The target was the thiamine biosynthesis protein ThiS from Desulfovibrionaceae: MVDVIIEATGERHTFRSLNTVLQLLGKLGLKSTEVLVIRGRELLTPDRAIGHEGEIRIRHVVSRG

The starting binder was an antibody Fv, numbered here sequentially along each chain: VH: EVQLVESGGGLVQPGGSLRLSCVASGFTFSDYEMNWVRQAPGKGLEWLSYINSDGSAIYYADSVKGRFTISRDNAKNSMYLQMNSLRAEDTAVYYCVREKFIIRRGETTDAFDSWGQGTLVTVSS VL: DIVMTQSPLSLPVTPGEPASISCRSSQSIVRFGTKYLDWYLQKPGQSPQLLIYLVSNRFSGVPDRFSGSGSGTDFTLKISRVEAEDVGVYYCMQNLDTYTFGQGTRLEIK

This is the structural model for those sequences.
């Protein structure tokens, strides 16, 4: 199982598996330009595979202005 | 409208093999996780296998692990179940099942929202 | 594996009366406050159909006489006024750790 935490809302979502970061963001209705996707200490790019284990944190980025 | 059509069922001897197919239409097949579920005559439902949307993650029930292989071909909108070493207890209607991702009030889940009509597999001498 | 146990297994009901079906899991199916319990109905001669997801949410097209509740390991499906079209076999299912169906509850008109 993959647990995903939305830092801005505190929501926690559990997925049986996920293909890529981009798929995850698509499922959640999020854009890659609006968030950082974090696994442990690592920032994940949209093309990165996620798989079926671990914890992902999603942090919203503040735009300039 | 969502349609799932199973085929490939029939009569087979114990120890034999069959390959089931499921053809999907009415939705973007490559966006959806898919499952096989079976029902022995007069019995309840038994989940058999899961495949994620790009085929990179696959799970099996213990009752079929090592004997059944799930696969998909997203270019053909199709999912398959290769069944080997068939036994009498594999006699059942086999359902192709779509898994829908649902968001509701900050919670998420997946549910079996669309089922095919099923294809009958009979394993008998 | 998480075992799902339904009771009763057979439920004869007079039309217009309420019905209640119990489903119990062998271990908790709750993760981060989310309860991973669904209900399915299989009408005679048909494929199963989704009724309820996440314990209490009716799927599209499901009449409001169907309601679900529960917590931890104990869950209930209720039909406030049974109609003839409600005949069939009802299955609970957990989807936290793979998928496990209950044995089914056959609802019949008596």

The site ran along the target's strand from E11 to F15, through the loop bearing R16, S17 and N19, and onto the helix carrying Q23, K27 and L28, with M1 and D3 alongside. Nothing was tested at the bench; all structures and effects on binding came from a model. Each round was compared with the baseline, the best design up to that point.

Round 1 paired heavy-chain Y50K and N52D in CDR-H2. Y50 had packed against target R16 and hydrogen-bonded to S17, while N52 had bonded to target N19. The pair was predicted to destabilize the complex severely, and no reliable pose emerged. A lysine beside an arginine may have been unwelcome, but the two effects could not be separated.

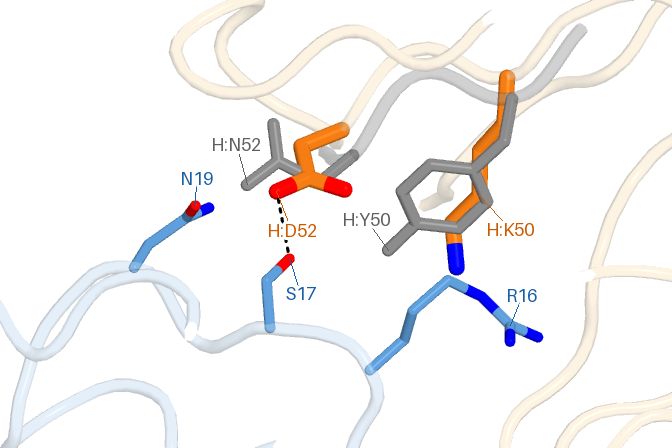
Heavy-chain Y50K and N52D near target R16, S17 and N19, with old side chains gray, new ones orange and target residues blue. The close-ups each come from a single predicted structure, whose polar contacts are dashed; the discussion ignores those that don't recur across predictions.

Round 2 made light-chain F32M, replacing a CDR-L1 ring that lay against target D3 and R12. A large destabilization was predicted, and the model could not place the binder confidently. Flexible methionine was probably a poor stand-in for a flat, rigid surface.

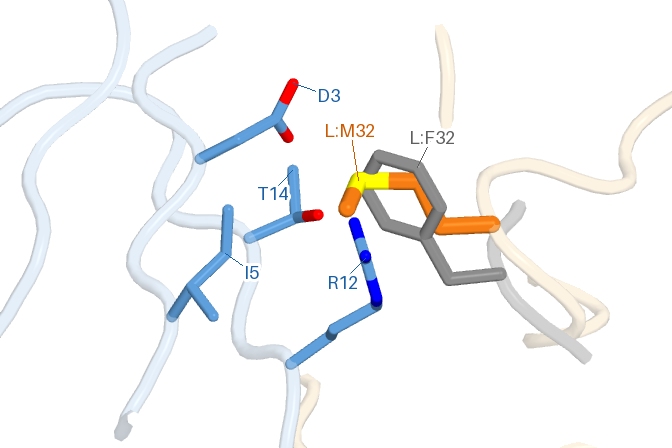
Light-chain F32M with target D3, I5, R12 and T14.

In round 3, light-chain L96R changed a CDR-L3 residue that only grazed target M1 and R16. This was predicted to destabilize the complex greatly. The arginine merely brushed M1, and although heavy-chain I103 now packed against target L28, R16 lost its salt bridge to heavy-chain E99 and its backbone hydrogen bond with light-chain T98. Extra positive charge near R16 may have unsettled that network.

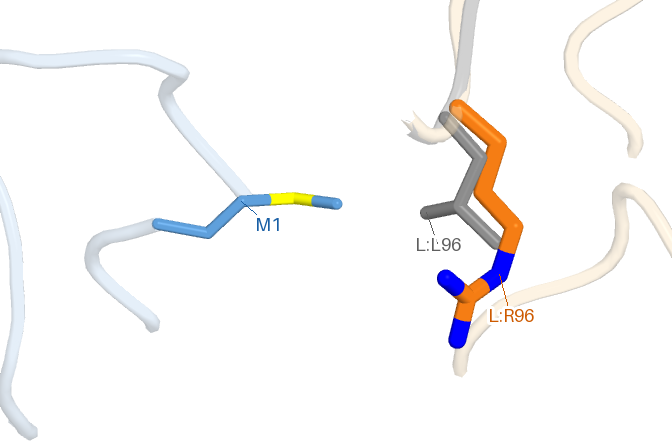
Light-chain L96R beside target M1.

Round 4 tried heavy-chain Y50A, removing the tyrosine that met target R16 and S17. The complex was predicted to be much less stable. Alanine hardly reached R16, which lost its backbone bonds with light-chain N95 and T98, and heavy-chain E33 switched its salt bridge from target K27 to R16. The ring seemed to hold R16 in place for its other partners.

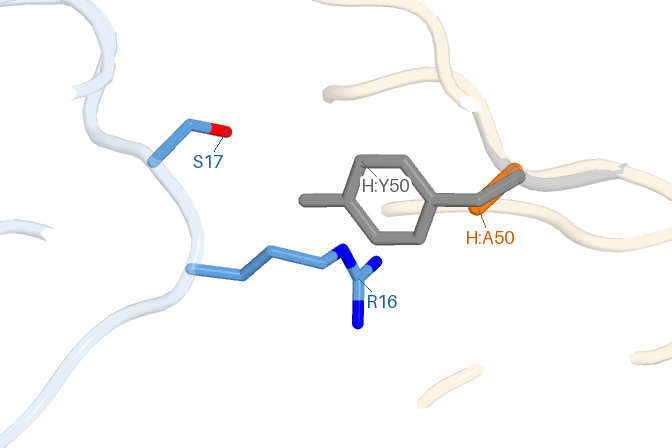
Heavy-chain Y50A with target R16 and S17.

Round 5 introduced light-chain R31G, where the arginine had formed a salt bridge with target D3 and rested on T14. The model predicted strong destabilization and found no dependable pose. Glycine offered neither charge nor reach, and may also have loosened CDR-L1.

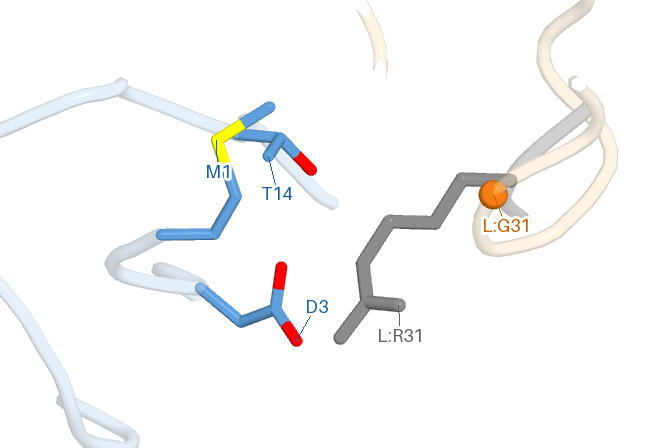
Light-chain R31G with target M1, D3 and T14.

Round 6 made heavy-chain I103L in CDR-H3, where isoleucine had only skimmed target K27 and L28. The substitution was predicted to stabilize the complex and entered the baseline. Leucine packed against L28, probably because branching one carbon farther from the backbone brought its nonpolar bulk closer to the helix.

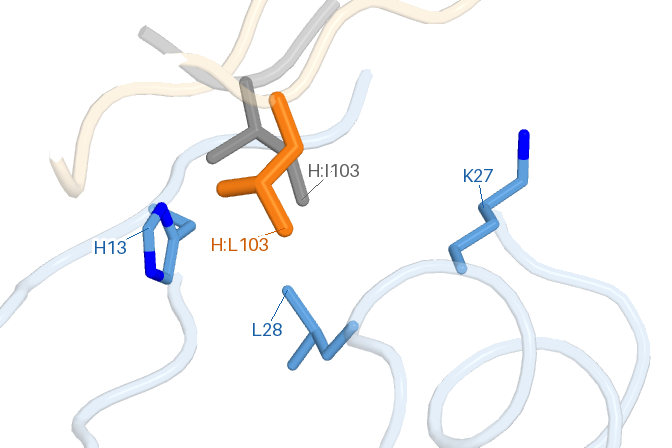
Heavy-chain I103L with target H13, K27 and L28.

Round 7 combined heavy-chain D54N and T108S. D54 had lain against target N19, and T108 had packed against and hydrogen-bonded to target H13. Together they were predicted to stabilize the complex, and both were carried forward. The new residues kept those contacts; heavy-chain E33 gained a hydrogen bond to target Q23, while light-chain R31 lost one to T14. Shedding a charge and a methyl group may have eased the fit, but neither substitution could be credited alone.

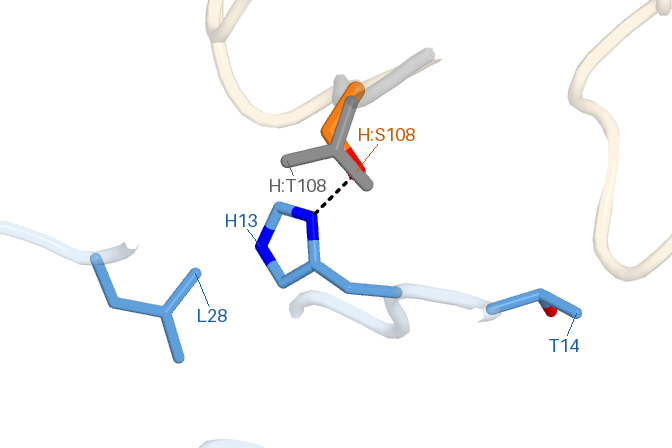
Heavy-chain T108S with target H13, T14 and L28.

Round 8 brought heavy-chain F101T and L103G. F101 had packed against target F15 and K27, and L103 against L28. The prediction was a sharply destabilized complex. Threonine hydrogen-bonded to K27, glycine made no lasting contact, and heavy-chain S108 stopped packing against target H13. New backbone bonds elsewhere apparently could not repay the lost nonpolar surface.

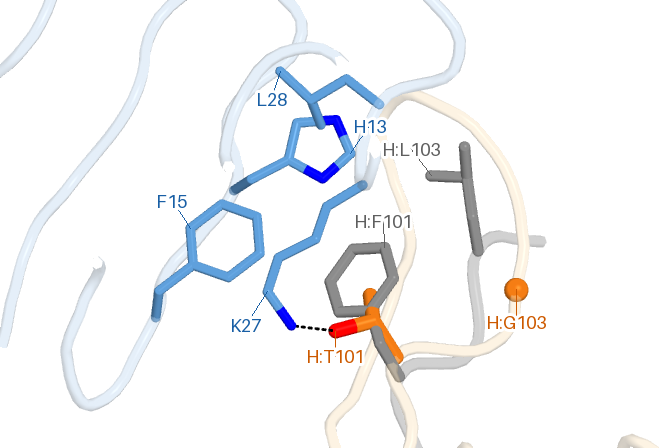
Heavy-chain F101T and L103G with target H13, F15, K27 and L28.

Round 9 joined heavy-chain N54A, at the contact with target N19, to light-chain R31N, whose arginine had bridged to target D3 and lain against M1 and T14. These were predicted to destabilize the complex considerably. Alanine scarcely touched N19, asparagine only hydrogen-bonded to T14, and heavy-chain E33 lost its bond to target Q23. Losses on both flanks of the site probably added up.

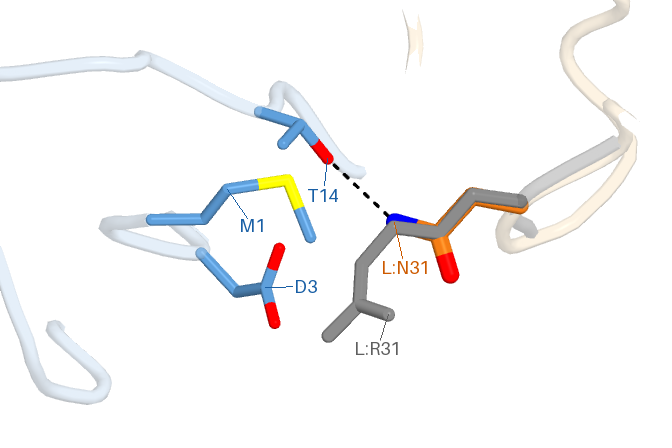
Light-chain R31N with target M1, D3 and T14.

In round 10, heavy-chain F101N replaced the ring on target F15 and K27, and light-chain T98K replaced a residue at the fringe of target R16. A major loss of stability was predicted. N101 kept K27 but not F15, and K98 made a backbone hydrogen bond to R16. The missing aromatic contact was a plausible cause, though the added positive charge could have contributed.

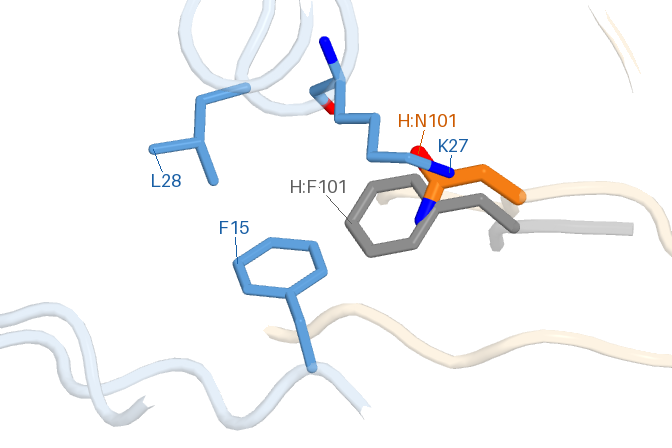
Heavy-chain F101N with target F15, K27 and L28.

Round 11 made heavy-chain E33W and L103W. E33, in CDR-H1, had bonded to target Q23 and paired with K27, while L103 had rested on L28. The pair was predicted to be heavily destabilizing, and the binder's placement became uncertain. Two bulky indoles may have crowded the helix, with the salt bridge gone as well.

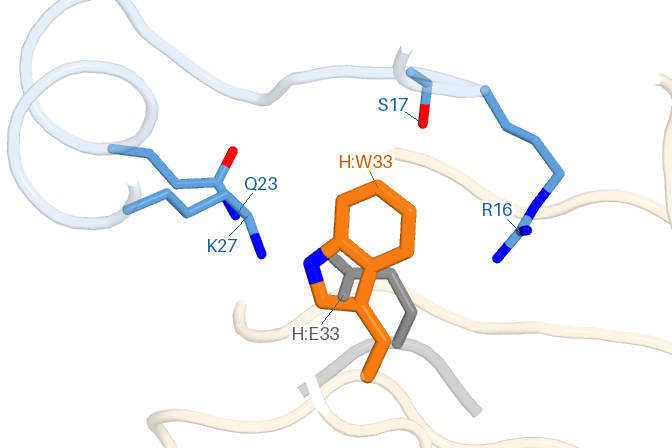
Heavy-chain E33W with target R16, S17, Q23 and K27.

Round 12 combined heavy-chain S53G and F101K. S53 had hydrogen-bonded to target N19 and Q23, and F101 had covered F15 and K27. The model predicted a less stable complex. Glycine barely reached N19, and heavy-chain N52 lost its bond there too. Lysine packed against F15 and bonded to the target's T14 backbone but left K27, so its long chain perhaps replaced the ring only in part.

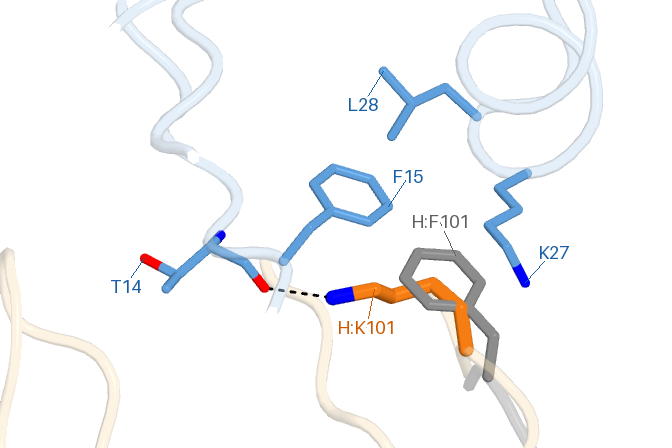
Heavy-chain F101K with target T14, F15, K27 and L28.

Round 13 tested heavy-chain N52K, where asparagine had been hydrogen-bonding to target S17 and N19. It was predicted to destabilize the complex badly. Lysine lay along target S17, L18 and N19 and bonded to the S17 backbone, but heavy-chain Y50 lost its bond to S17, and heavy-chain E33 and S53 lost theirs to Q23. The longer side chain seemed to gain contact at its neighbors' expense.

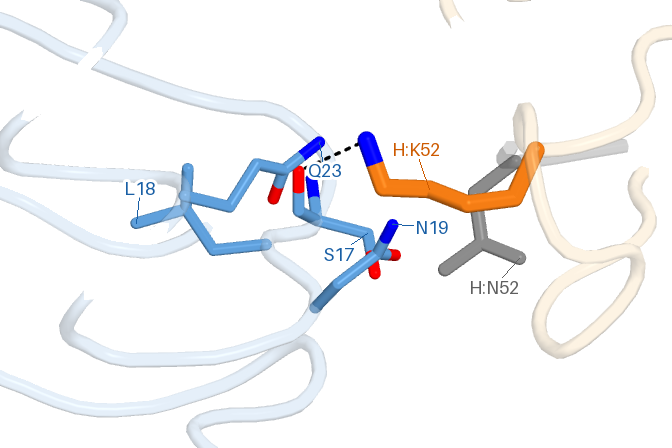
Heavy-chain N52K with target S17, L18, N19 and Q23.

Round 14 made light-chain Y99N, replacing a tyrosine that packed against and hydrogen-bonded to target R16. Predicted stability was essentially unchanged, and the baseline stood. Asparagine kept the hydrogen bond, and heavy-chain E99 formed a salt bridge with R16, perhaps offsetting the bonds to that loop lost by heavy-chain N52 and Y59 and light-chain N95.

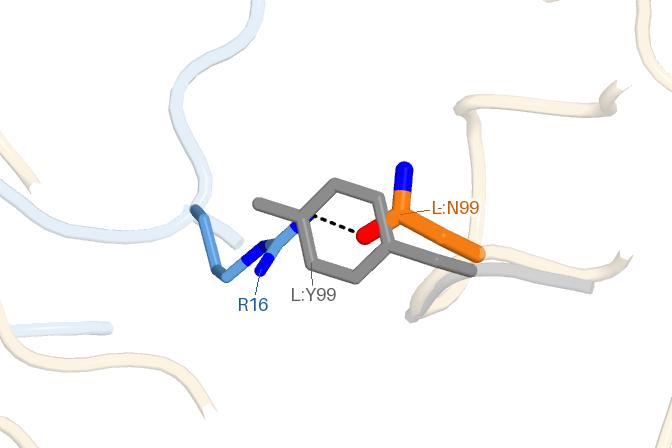
Light-chain Y99N beside target R16.

Round 15 paired heavy-chain Y50R, at the contact with target R16 and S17, with heavy-chain L103D, at the contact with L28. Destabilization was predicted. Arginine still packed against R16 but set like charges together and made no bond to S17, while aspartate only grazed target H13 and L28. Either mismatch could have been responsible.

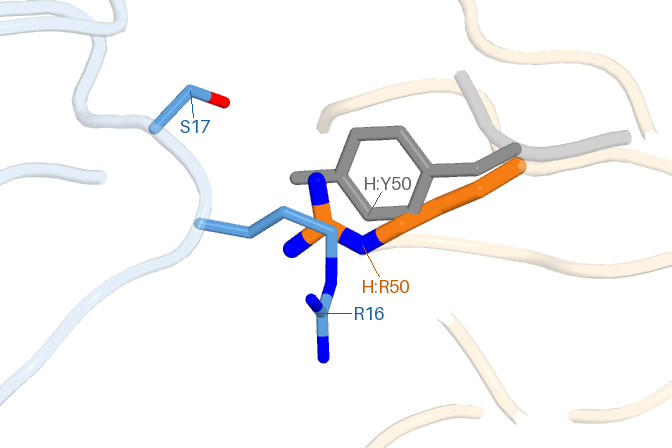
Heavy-chain Y50R with target R16 and S17.

In round 16, heavy-chain N54S shortened the residue lying against target N19. It was predicted neither to stabilize nor to destabilize the complex appreciably, and was not retained. Serine hydrogen-bonded to N19, while heavy-chain Y59 lost its bond to the target's R16 backbone. Either small, neutral polar residue apparently served here.

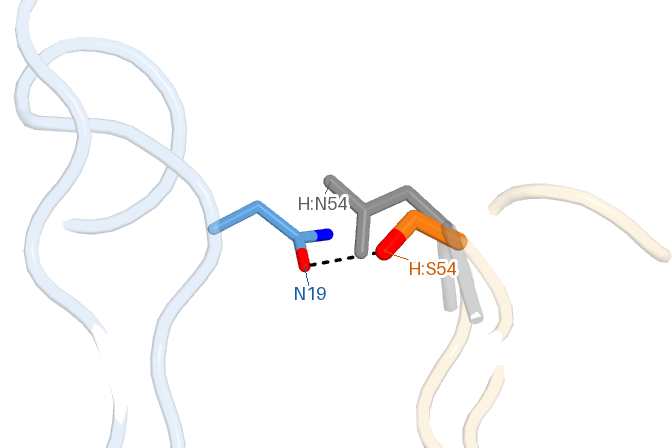
Heavy-chain N54S beside target N19.

Round 17 took light-chain R31N alone, again replacing the arginine that met target M1, D3 and T14. It was predicted to destabilize the complex. Asparagine bonded to T14 but gave up the D3 salt bridge, the likely cost. The larger loss in round 9 suggested that heavy-chain N54A had added a penalty there.

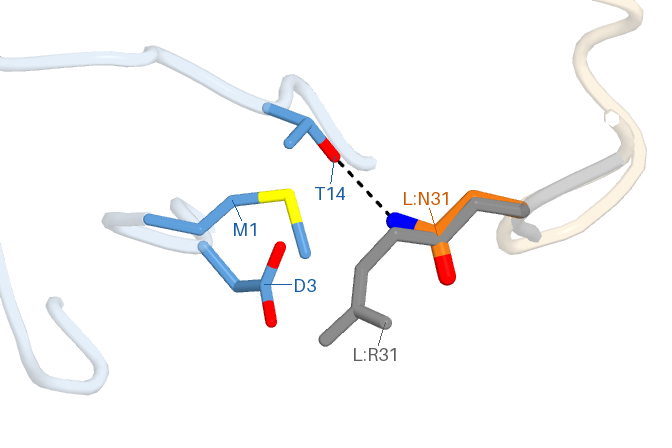
Light-chain R31N with target M1, D3 and T14.

Round 18 combined heavy-chain F101H and G106D. F101 had packed against target F15 and K27, and G106 had barely approached target E11 and H13. The complex was predicted to lose stability. Histidine preserved the ring's contacts, while aspartate pressed against E11. Adjacent acids or the more polar ring might explain the loss.

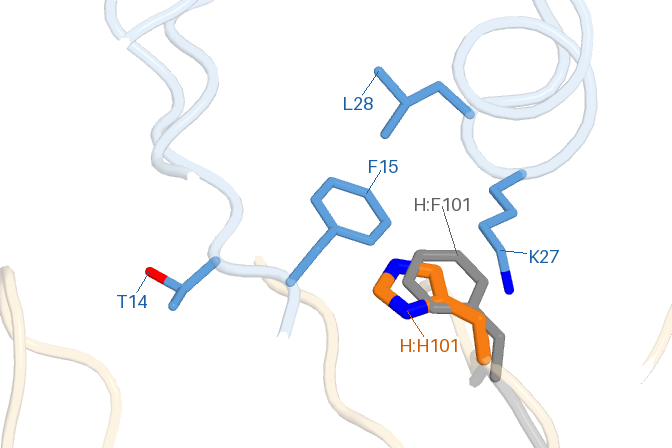
Heavy-chain F101H with target T14, F15, K27 and L28.

The best design carried heavy-chain D54N, I103L and T108S, and was predicted to form a far more stable complex than the starting Fv, with a confidently modelled interface: VH: EVQLVESGGGLVQPGGSLRLSCVASGFTFSDYEMNWVRQAPGKGLEWLSYINSNGSAIYYADSVKGRFTISRDNAKNSMYLQMNSLRAEDTAVYYCVREKFILRRGESTDAFDSWGQGTLVTVSS VL: DIVMTQSPLSLPVTPGEPASISCRSSQSIVRFGTKYLDWYLQKPGQSPQLLIYLVSNRFSGVPDRFSGSGSGTDFTLKISRVEAEDVGVYYCMQNLDTYTFGQGTRLEIK

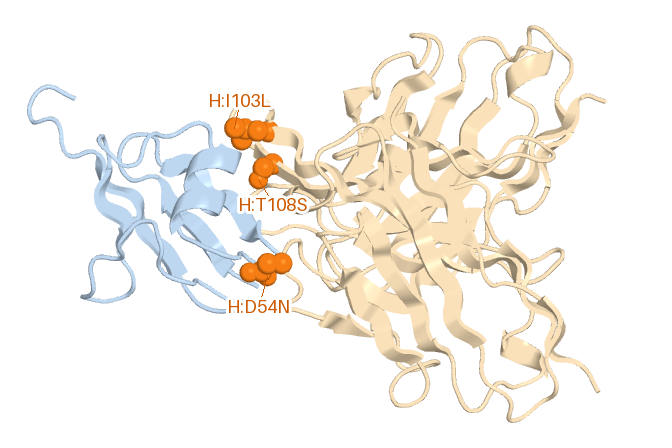
The whole final complex, with the target pale blue, the binder pale orange and side chains that differ from the start as orange spheres.

Overall, the predictions favored nonpolar cover for target F15 and L28, supplied by heavy-chain F101 and L103, although F101 was never changed alone. Around the target's R16 to N19 loop they favored tyrosine at heavy-chain 50 and compact polar residues at heavy-chain 52 to 54; light-chain 99 accepted either tyrosine or asparagine. At target D3 they favored light-chain R31 for the salt bridge, with the F32 ring beside it. The best design also kept heavy-chain E33 opposite target Q23 and K27 and a small hydroxyl residue at heavy-chain 108 against target H13. The predictions argued against added positive charge near R16, a long side chain at heavy-chain 52 and stripping contact residues to glycine or alanine, and, less conclusively, against an acid beside target E11 or tryptophans facing the helix.